# Nanobody substitutions at the surface of an Alphabaculovirus endonuclease

The surface covered by this nanobody lay on an Alphabaculovirus endonuclease, where it spanned several strands, the helices on either side and their connecting loops. Every structure and binding effect described here was predicted by computation, and none was measured.

Target sequence (possibly a single domain of the protein): MRHQSLYALYIIKTASRQYYTGISKNISQRFRQHQSGRGAKFLRSKTDLQLVYCSQNILCLGCALRVERRLKKRPISFKLKLIDRLINLEQLISFDCERNLCRK

Starting nanobody: QVQLVESGGGLVQAGGSLRLSCAASGFTVEYNTMAWYRQAPGKEREWVAAINPLSGSTKYADSVKGRFTISRDNAKNTVYLQMNSLKPEDTAVYYCYVPLARDYWGQGTQVTVSA

Numbering runs sequentially along each chain and follows no antibody scheme. A script chose the substitutions, and each variant was built on and compared with the running best, initially the starting nanobody.

## 1. Binder positions 26, 31 and 99

Glycine 26 to lysine and tyrosine 31 to threonine in CDR1, with proline 99 to glutamate in CDR3, ranked lower and were dropped. Gly26 had hydrogen-bonded through its backbone to target Arg85, as had Pro99 to target Lys13 and Gln50. Tyr31 had rested on target Ser28, Phe31 and Leu51. The variant had no reliable pose, and no one substitution could be blamed.

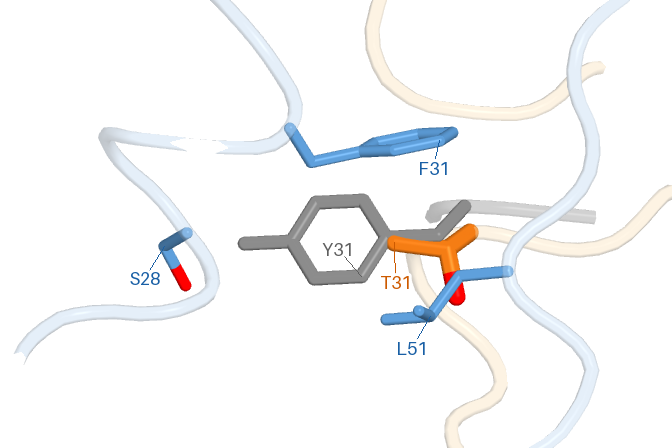
Tyrosine 31 to threonine near target Ser28, Phe31 and Leu51, with the old side chain gray, the new one orange and target residues blue. The close-ups each come from a single predicted structure, whose polar contacts are dashed; some don't hold up in repeat predictions, and the text doesn't count them.

## 2. Binder position 32

Asparagine 32 to leucine, in CDR1, was favored by the calculation and became the running best. The asparagine had hydrogen-bonded to target Gln50 and the backbone of Leu51, whereas leucine lay against target Leu51 and Val52. This nonpolar stretch of strand probably suited a hydrocarbon side chain better. Target Gln50 gained a hydrogen bond from binder Thr33 while losing the one to the Pro99 backbone.

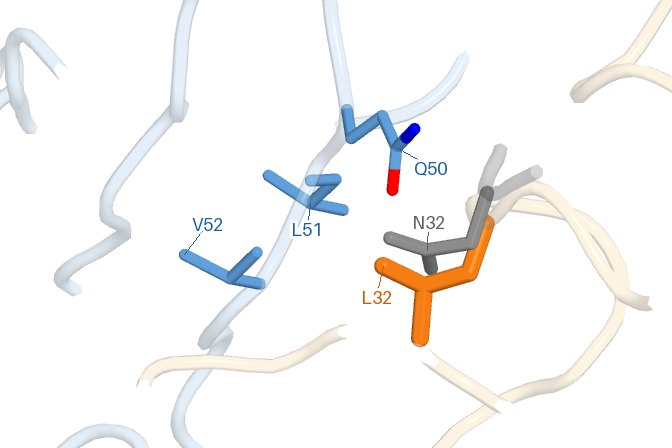
Asparagine 32 to leucine beside target Gln50, Leu51 and Val52.

## 3. Binder position 99

Proline 99 to glutamate, now made alone in CDR3, was predicted to boost binding and was kept. Proline had only grazed target Lys13, Gln50 and Val52. Glutamate formed salt bridges with target Lys13 and Arg17, a basic patch that plausibly rewarded negative charge. This cast suspicion on the other substitutions in variant 1, although the background had since changed.

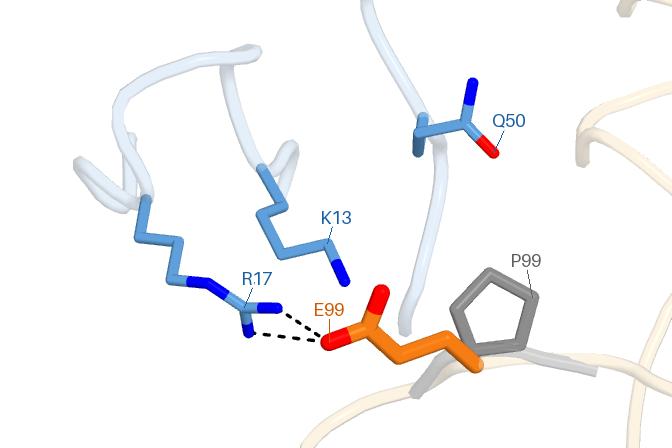
Proline 99 to glutamate with target Lys13, Arg17 and Gln50.

## 4. Binder position 27

Phenylalanine 27 to aspartate, in CDR1, ranked far lower and was discarded. The ring had made only glancing contact with target Arg85, and the variant could not be placed with confidence. So slight a contact did not explain the loss. Phenylalanine here often supports the fold of CDR1, which a small charged residue may have disturbed.

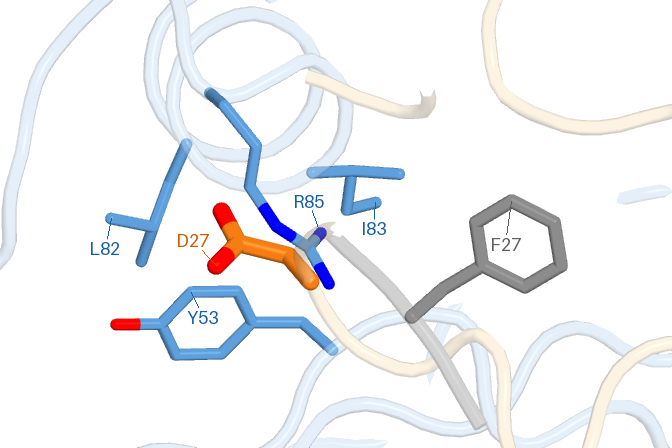
Phenylalanine 27 to aspartate, overlaid on the earlier pose, near target Tyr53, Leu82, Ile83 and Arg85.

## 5. Binder position 31

Tyrosine 31 to phenylalanine, in CDR1, left the ranking essentially unchanged, so tyrosine stayed. Either ring sat against target Ser28, Phe31 and Leu51, and the backbone-to-backbone hydrogen bond with Leu51 persisted. In this pose the hydroxyl apparently added little.

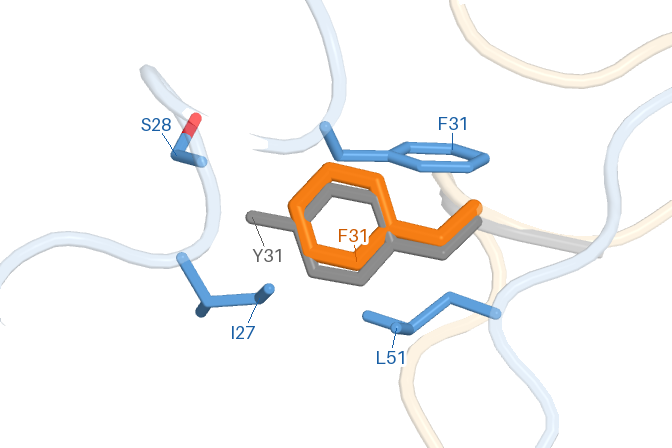
Tyrosine 31 to phenylalanine among target Ile27, Ser28, Phe31 and Leu51.

## 6. Binder position 102

Arginine 102 to tyrosine, in CDR3, was strongly disfavored and was not kept. Arginine had lain against target Asp84 and hydrogen-bonded to it through the backbone, but tyrosine scarcely reached it. Binder Glu30 also lost its salt bridge to target Arg32, and binder Tyr31 lost its contact with target Ser28 and its backbone bond to Leu51. A bulky ring beside Asp84 may have shifted the whole nanobody.

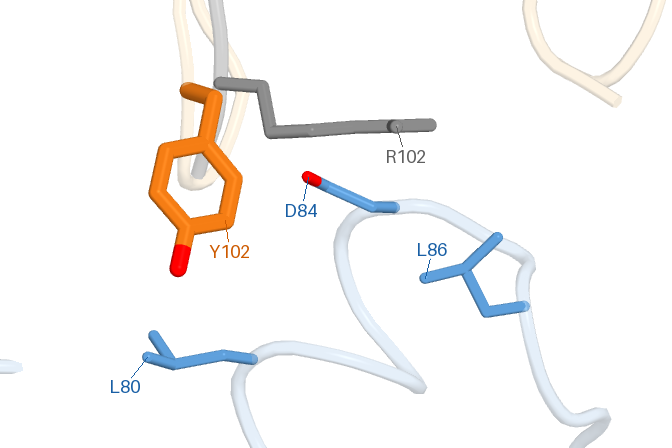
Arginine 102 to tyrosine near target Leu80, Asp84 and Leu86.

## 7. Binder positions 31, 100 and 104

Tyrosine 31 to aspartate in CDR1, together with leucine 100 to histidine and tyrosine 104 to lysine in CDR3, ranked far below the running best, which stood. No dependable pose emerged. Tyr31 had covered target Phe31 and Leu51, Leu100 had touched target Val52, and Tyr104 had hydrogen-bonded to target Asp84. Polar groups on the nonpolar patches were a plausible cost, but the effects could not be separated.

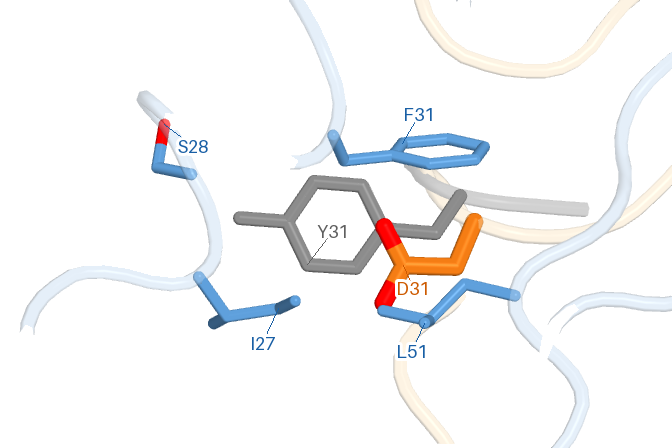
Tyrosine 31 to aspartate, overlaid on the earlier pose, with target Ile27, Ser28, Phe31 and Leu51.

## 8. Binder position 102

Arginine 102 to leucine, in CDR3, was predicted to diminish binding greatly and was set aside. Leucine kept both the backbone hydrogen bond and the packing with target Asp84, so local contacts did not explain the drop. The losses were in CDR1, where Tyr31 left target Ser28, Leu32 left target Leu51, and the Thr33 backbone released target Gln50. As with tyrosine, a large, mostly nonpolar group may have been a poor neighbor for Asp84.

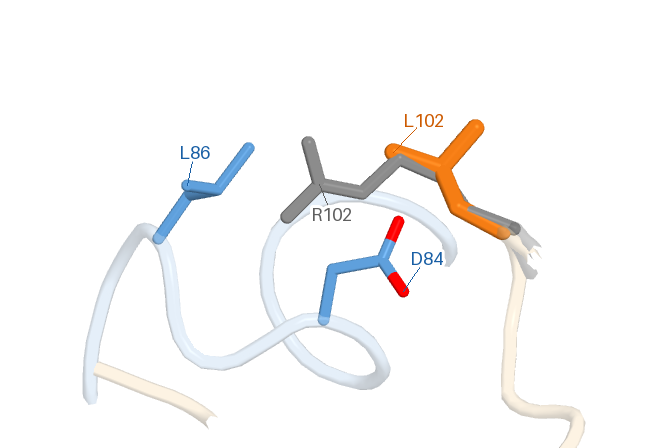
Arginine 102 to leucine beside target Asp84 and Leu86.

## 9. Binder positions 33, 53 and 104

Threonine 33 to arginine in CDR1, proline 53 to leucine in CDR2 and tyrosine 104 to phenylalanine in CDR3 ranked higher, and all were carried forward. Like threonine, Arg33 hydrogen-bonded to target Gln50, but it also packed against it and reached target Asp48 to form a salt bridge. Leu53 made no lasting contact where proline had brushed the surface. Phe104 stayed against target Asp84 without the former hydrogen bond.

The rest of CDR1 shifted as well. Binder Tyr31 left target Ser28 for Tyr53 and hydrogen-bonded to the backbone of target Cys54. Binder Phe27 settled on target Arg85, while Gly26 and Glu30 lost their bonds to target Arg85 and Arg32, respectively. This variant alone could not apportion the credit.

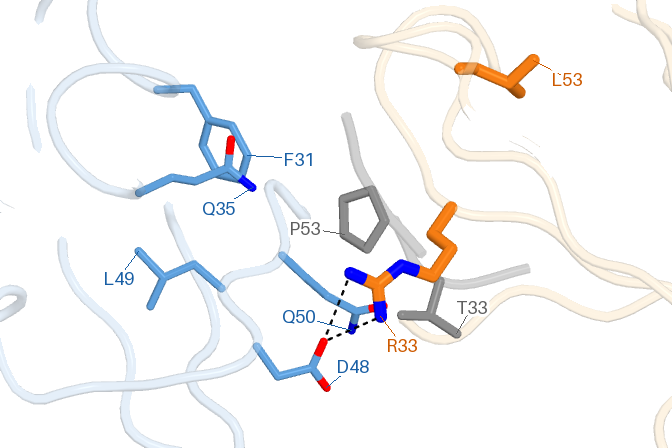
Threonine 33 to arginine and proline 53 to leucine, with target Phe31, Gln35, Asp48, Leu49 and Gln50.

## 10. Binder positions 31, 33 and 99

Tyrosine 31 to phenylalanine and arginine 33 to valine in CDR1, with glutamate 99 to asparagine in CDR3, were heavily disfavored and went no further. The pose was uncertain. The substitutions removed the charges that had paired with target Asp48, Lys13 and Arg17, along with the hydroxyl that had probably bonded to target Cys54 and Arg85. Any of these losses could have contributed.

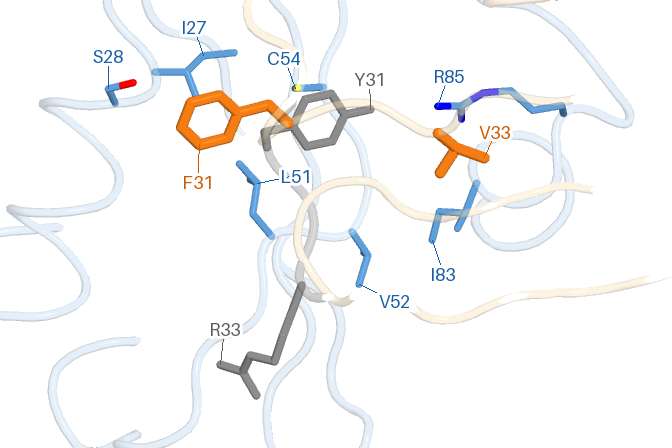
Tyrosine 31 to phenylalanine and arginine 33 to valine, with target residues including Leu51, Val52, Cys54 and Arg85.

## 11. Binder position 102

Arginine 102 to serine, in CDR3, was about neutral in the calculation, and arginine remained. In the running best, arginine now formed a salt bridge with target Asp84. Serine gave up that bridge and the packing, but kept the backbone hydrogen bond and added one from its side chain. A small polar donor therefore seemed sufficient, though tyrosine and leucine had been tested on an earlier background.

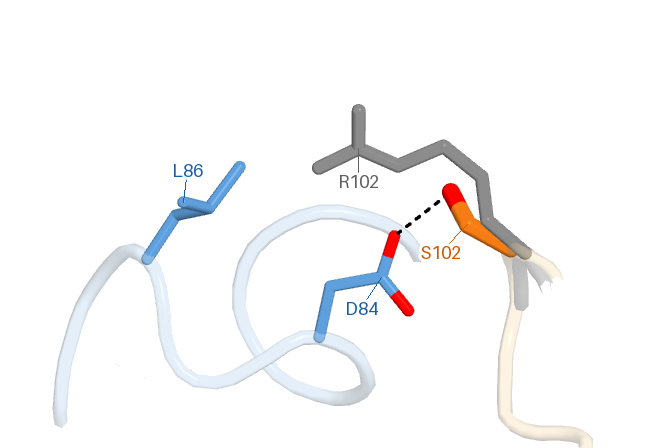
Arginine 102 to serine next to target Asp84 and Leu86.

## 12. Binder position 33

Arginine 33 to histidine, in CDR1, ranked lower and was not adopted. The salt bridge to target Asp48 and the hydrogen bond to target Gln50 disappeared, leaving only a faint touch on Gln50. Histidine is shorter and mostly uncharged at neutral pH, so it probably lacked both the reach and the charge.

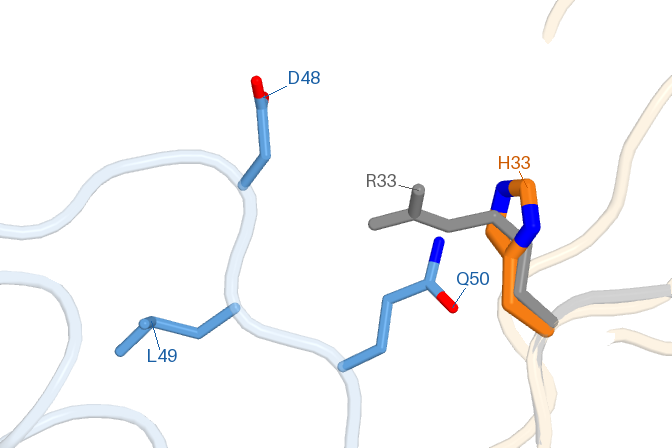
Arginine 33 to histidine near target Asp48, Leu49 and Gln50.

## 13. Binder positions 99, 102 and 104

Glutamate 99 to asparagine, arginine 102 to threonine and phenylalanine 104 to tyrosine, all in CDR3, sharply diminished predicted binding and were dropped. The variant found no trustworthy pose. Neutral asparagine could not replace the salt bridges to target Lys13 and Arg17, a likely cost given variant 3. The other substitutions both faced target Asp84, however, and could have shared the blame.

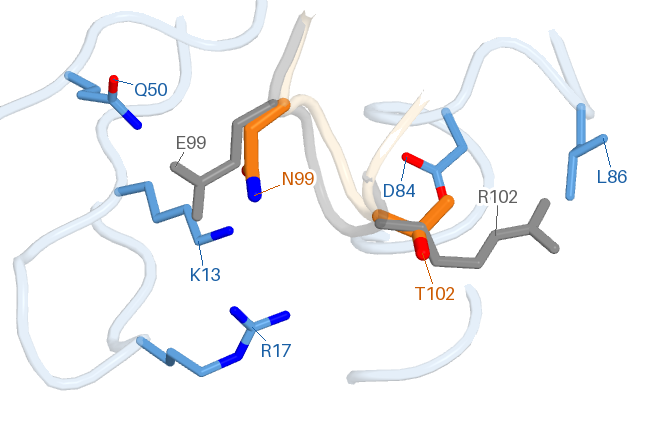
Glutamate 99 to asparagine and arginine 102 to threonine, overlaid on the earlier pose, with target Lys13, Arg17, Gln50, Asp84 and Leu86.

## 14. Binder positions 31, 32 and 33

Tyrosine 31 to phenylalanine, leucine 32 to tyrosine and arginine 33 to valine, all in CDR1, ranked much lower, leaving the running best in place. Binder Phe31 lay against target Ile27, Leu51 and Cys54. Binder Tyr32 spread from target Val52 onto Leu51 and Tyr53, taking over the hydrogen bonds to target Cys54 and Arg85. Val33 had no stable partner, so the lost contacts with target Asp48 and Gln50 were a possible cause, though not an isolated one.

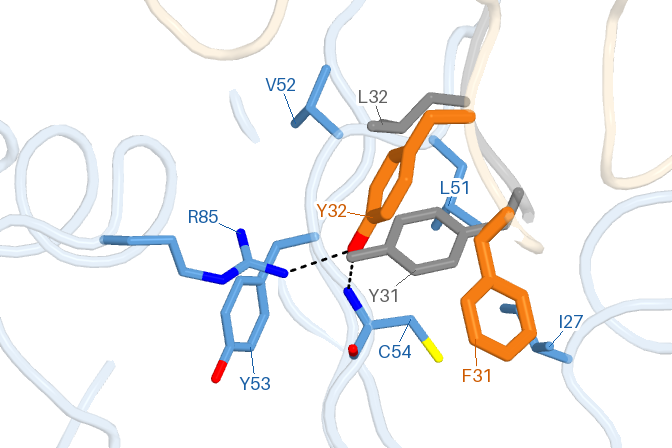
Tyrosine 31 to phenylalanine and leucine 32 to tyrosine, with target Ile27, Leu51, Val52, Tyr53, Cys54 and Arg85.

## 15. Binder position 54

The calculation disfavored leucine 54 to glycine, in CDR2, and leucine was retained. It had covered target Ser28 and Phe31, whereas glycine only skimmed Ser28. Binder Leu53 moved onto target Phe31 and Gly26 regained its bond to target Arg85, but binder Phe27 left Arg85 and Tyr31 lost its hold on target Tyr53 and the Cys54 backbone. Nonpolar bulk against this helix seemed to help position the neighboring loop.

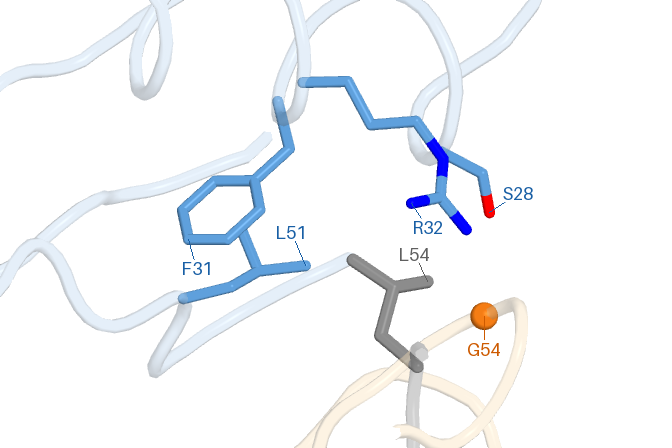
Leucine 54 to glycine with target Ser28, Phe31, Arg32 and Leu51.

## 16. Binder position 33

Arginine 33 to phenylalanine, in CDR1, was predicted to diminish binding severely and was discarded. No credible pose was obtained. A phenyl ring can supply neither the salt bridge to target Asp48 nor the side-chain hydrogen bond to Gln50, and its rigid bulk may have fitted this polar spot badly.

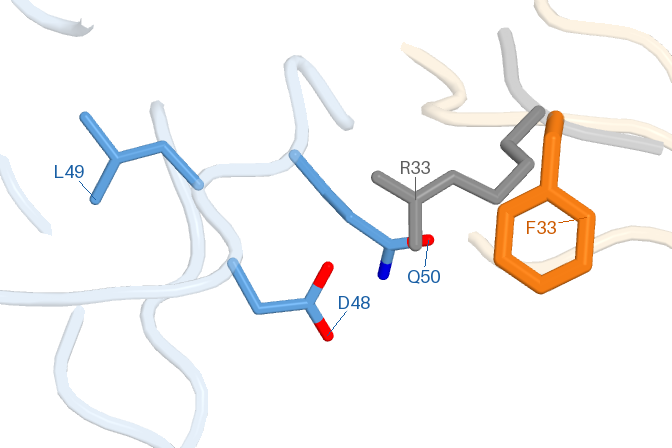
Arginine 33 to phenylalanine, overlaid on the earlier pose, near target Asp48, Leu49 and Gln50.

## 17. Binder position 104

Phenylalanine 104 to tyrosine, in CDR3, ranked about level with the running best, so phenylalanine stayed. Both rings rested on target Asp84, and tyrosine restored a hydrogen bond to it without evident benefit. This position was thus unlikely to have driven the gain in variant 9 or the loss in variant 13.

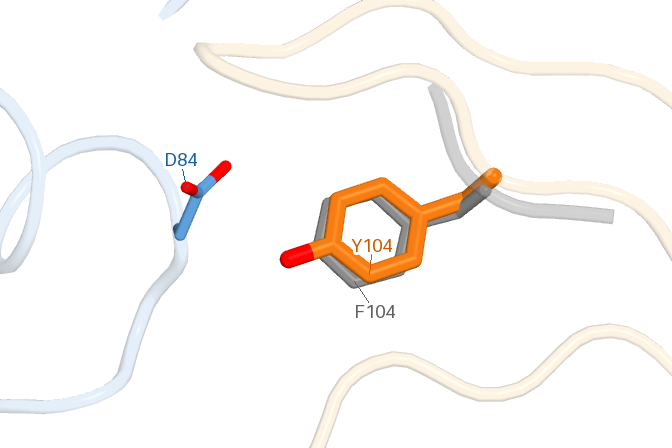
Phenylalanine 104 to tyrosine beside target Asp84.

## 18. Binder position 33

Arginine 33 to threonine, a return to the starting CDR1 residue, ranked lower and was not kept. The short side chain held no persistent contact where arginine had engaged target Asp48 and Gln50. This reversal isolated arginine and suggested that it had supplied at least part of the gain in variant 9.

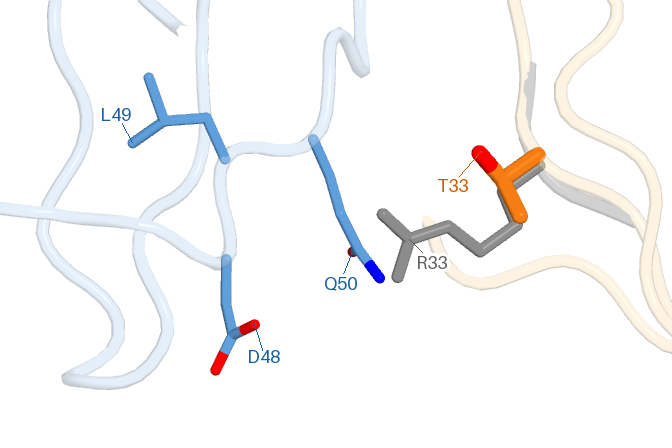
Arginine 33 to threonine with target Asp48, Leu49 and Gln50.

## The resulting design

The best design overall was variant 9, which differed from the start at Leu32, Arg33, Leu53, Glu99 and Phe104. It ranked far higher than the starting nanobody, and its interface was predicted with moderate confidence.

Final sequence: QVQLVESGGGLVQAGGSLRLSCAASGFTVEYLRMAWYRQAPGKEREWVAAINLLSGSTKYADSVKGRFTISRDNAKNTVYLQMNSLKPEDTAVYYCYVELARDFWGQGTQVTVSA

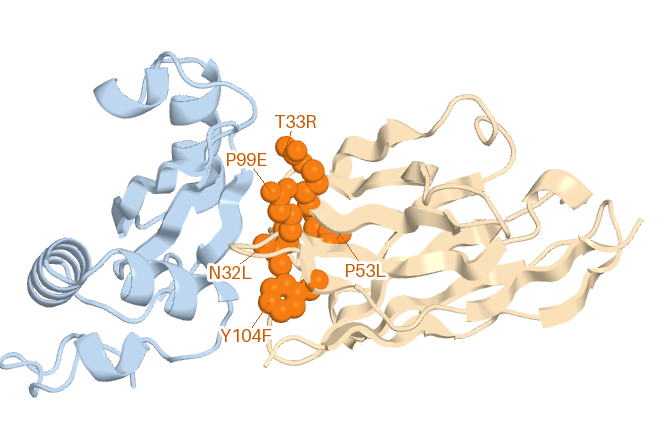
The whole final complex, with the target pale blue, the binder pale orange and side chains that differ from the start as orange spheres.

## What the predictions favored on this target

The calculations favored a nonpolar center flanked by matched charges. In the center, binder Leu32 covered target Val52, an aromatic residue at binder position 31 lay on target Leu51, and binder Leu54 covered target Phe31. On the flanks, binder Glu99 paired with target Lys13 and Arg17, while the long, positive Arg33 reached target Asp48 and Gln50.

Beside target Asp84, arginine or serine suited binder position 102, and either phenylalanine or tyrosine suited 104. Binder Leu100 and Ala101 added backbone hydrogen bonds, and Ala101 packed on target Leu80 and Ile83, but neither was varied alone. The value of Leu53 remained unresolved.

On the binder, the predictions argued against aspartate in place of Phe27, shorter or uncharged residues at 33, glycine at 54, and leucine or tyrosine at 102. They favored keeping the negative charge at 99, since both variants that removed it, each alongside other substitutions, ranked far lower.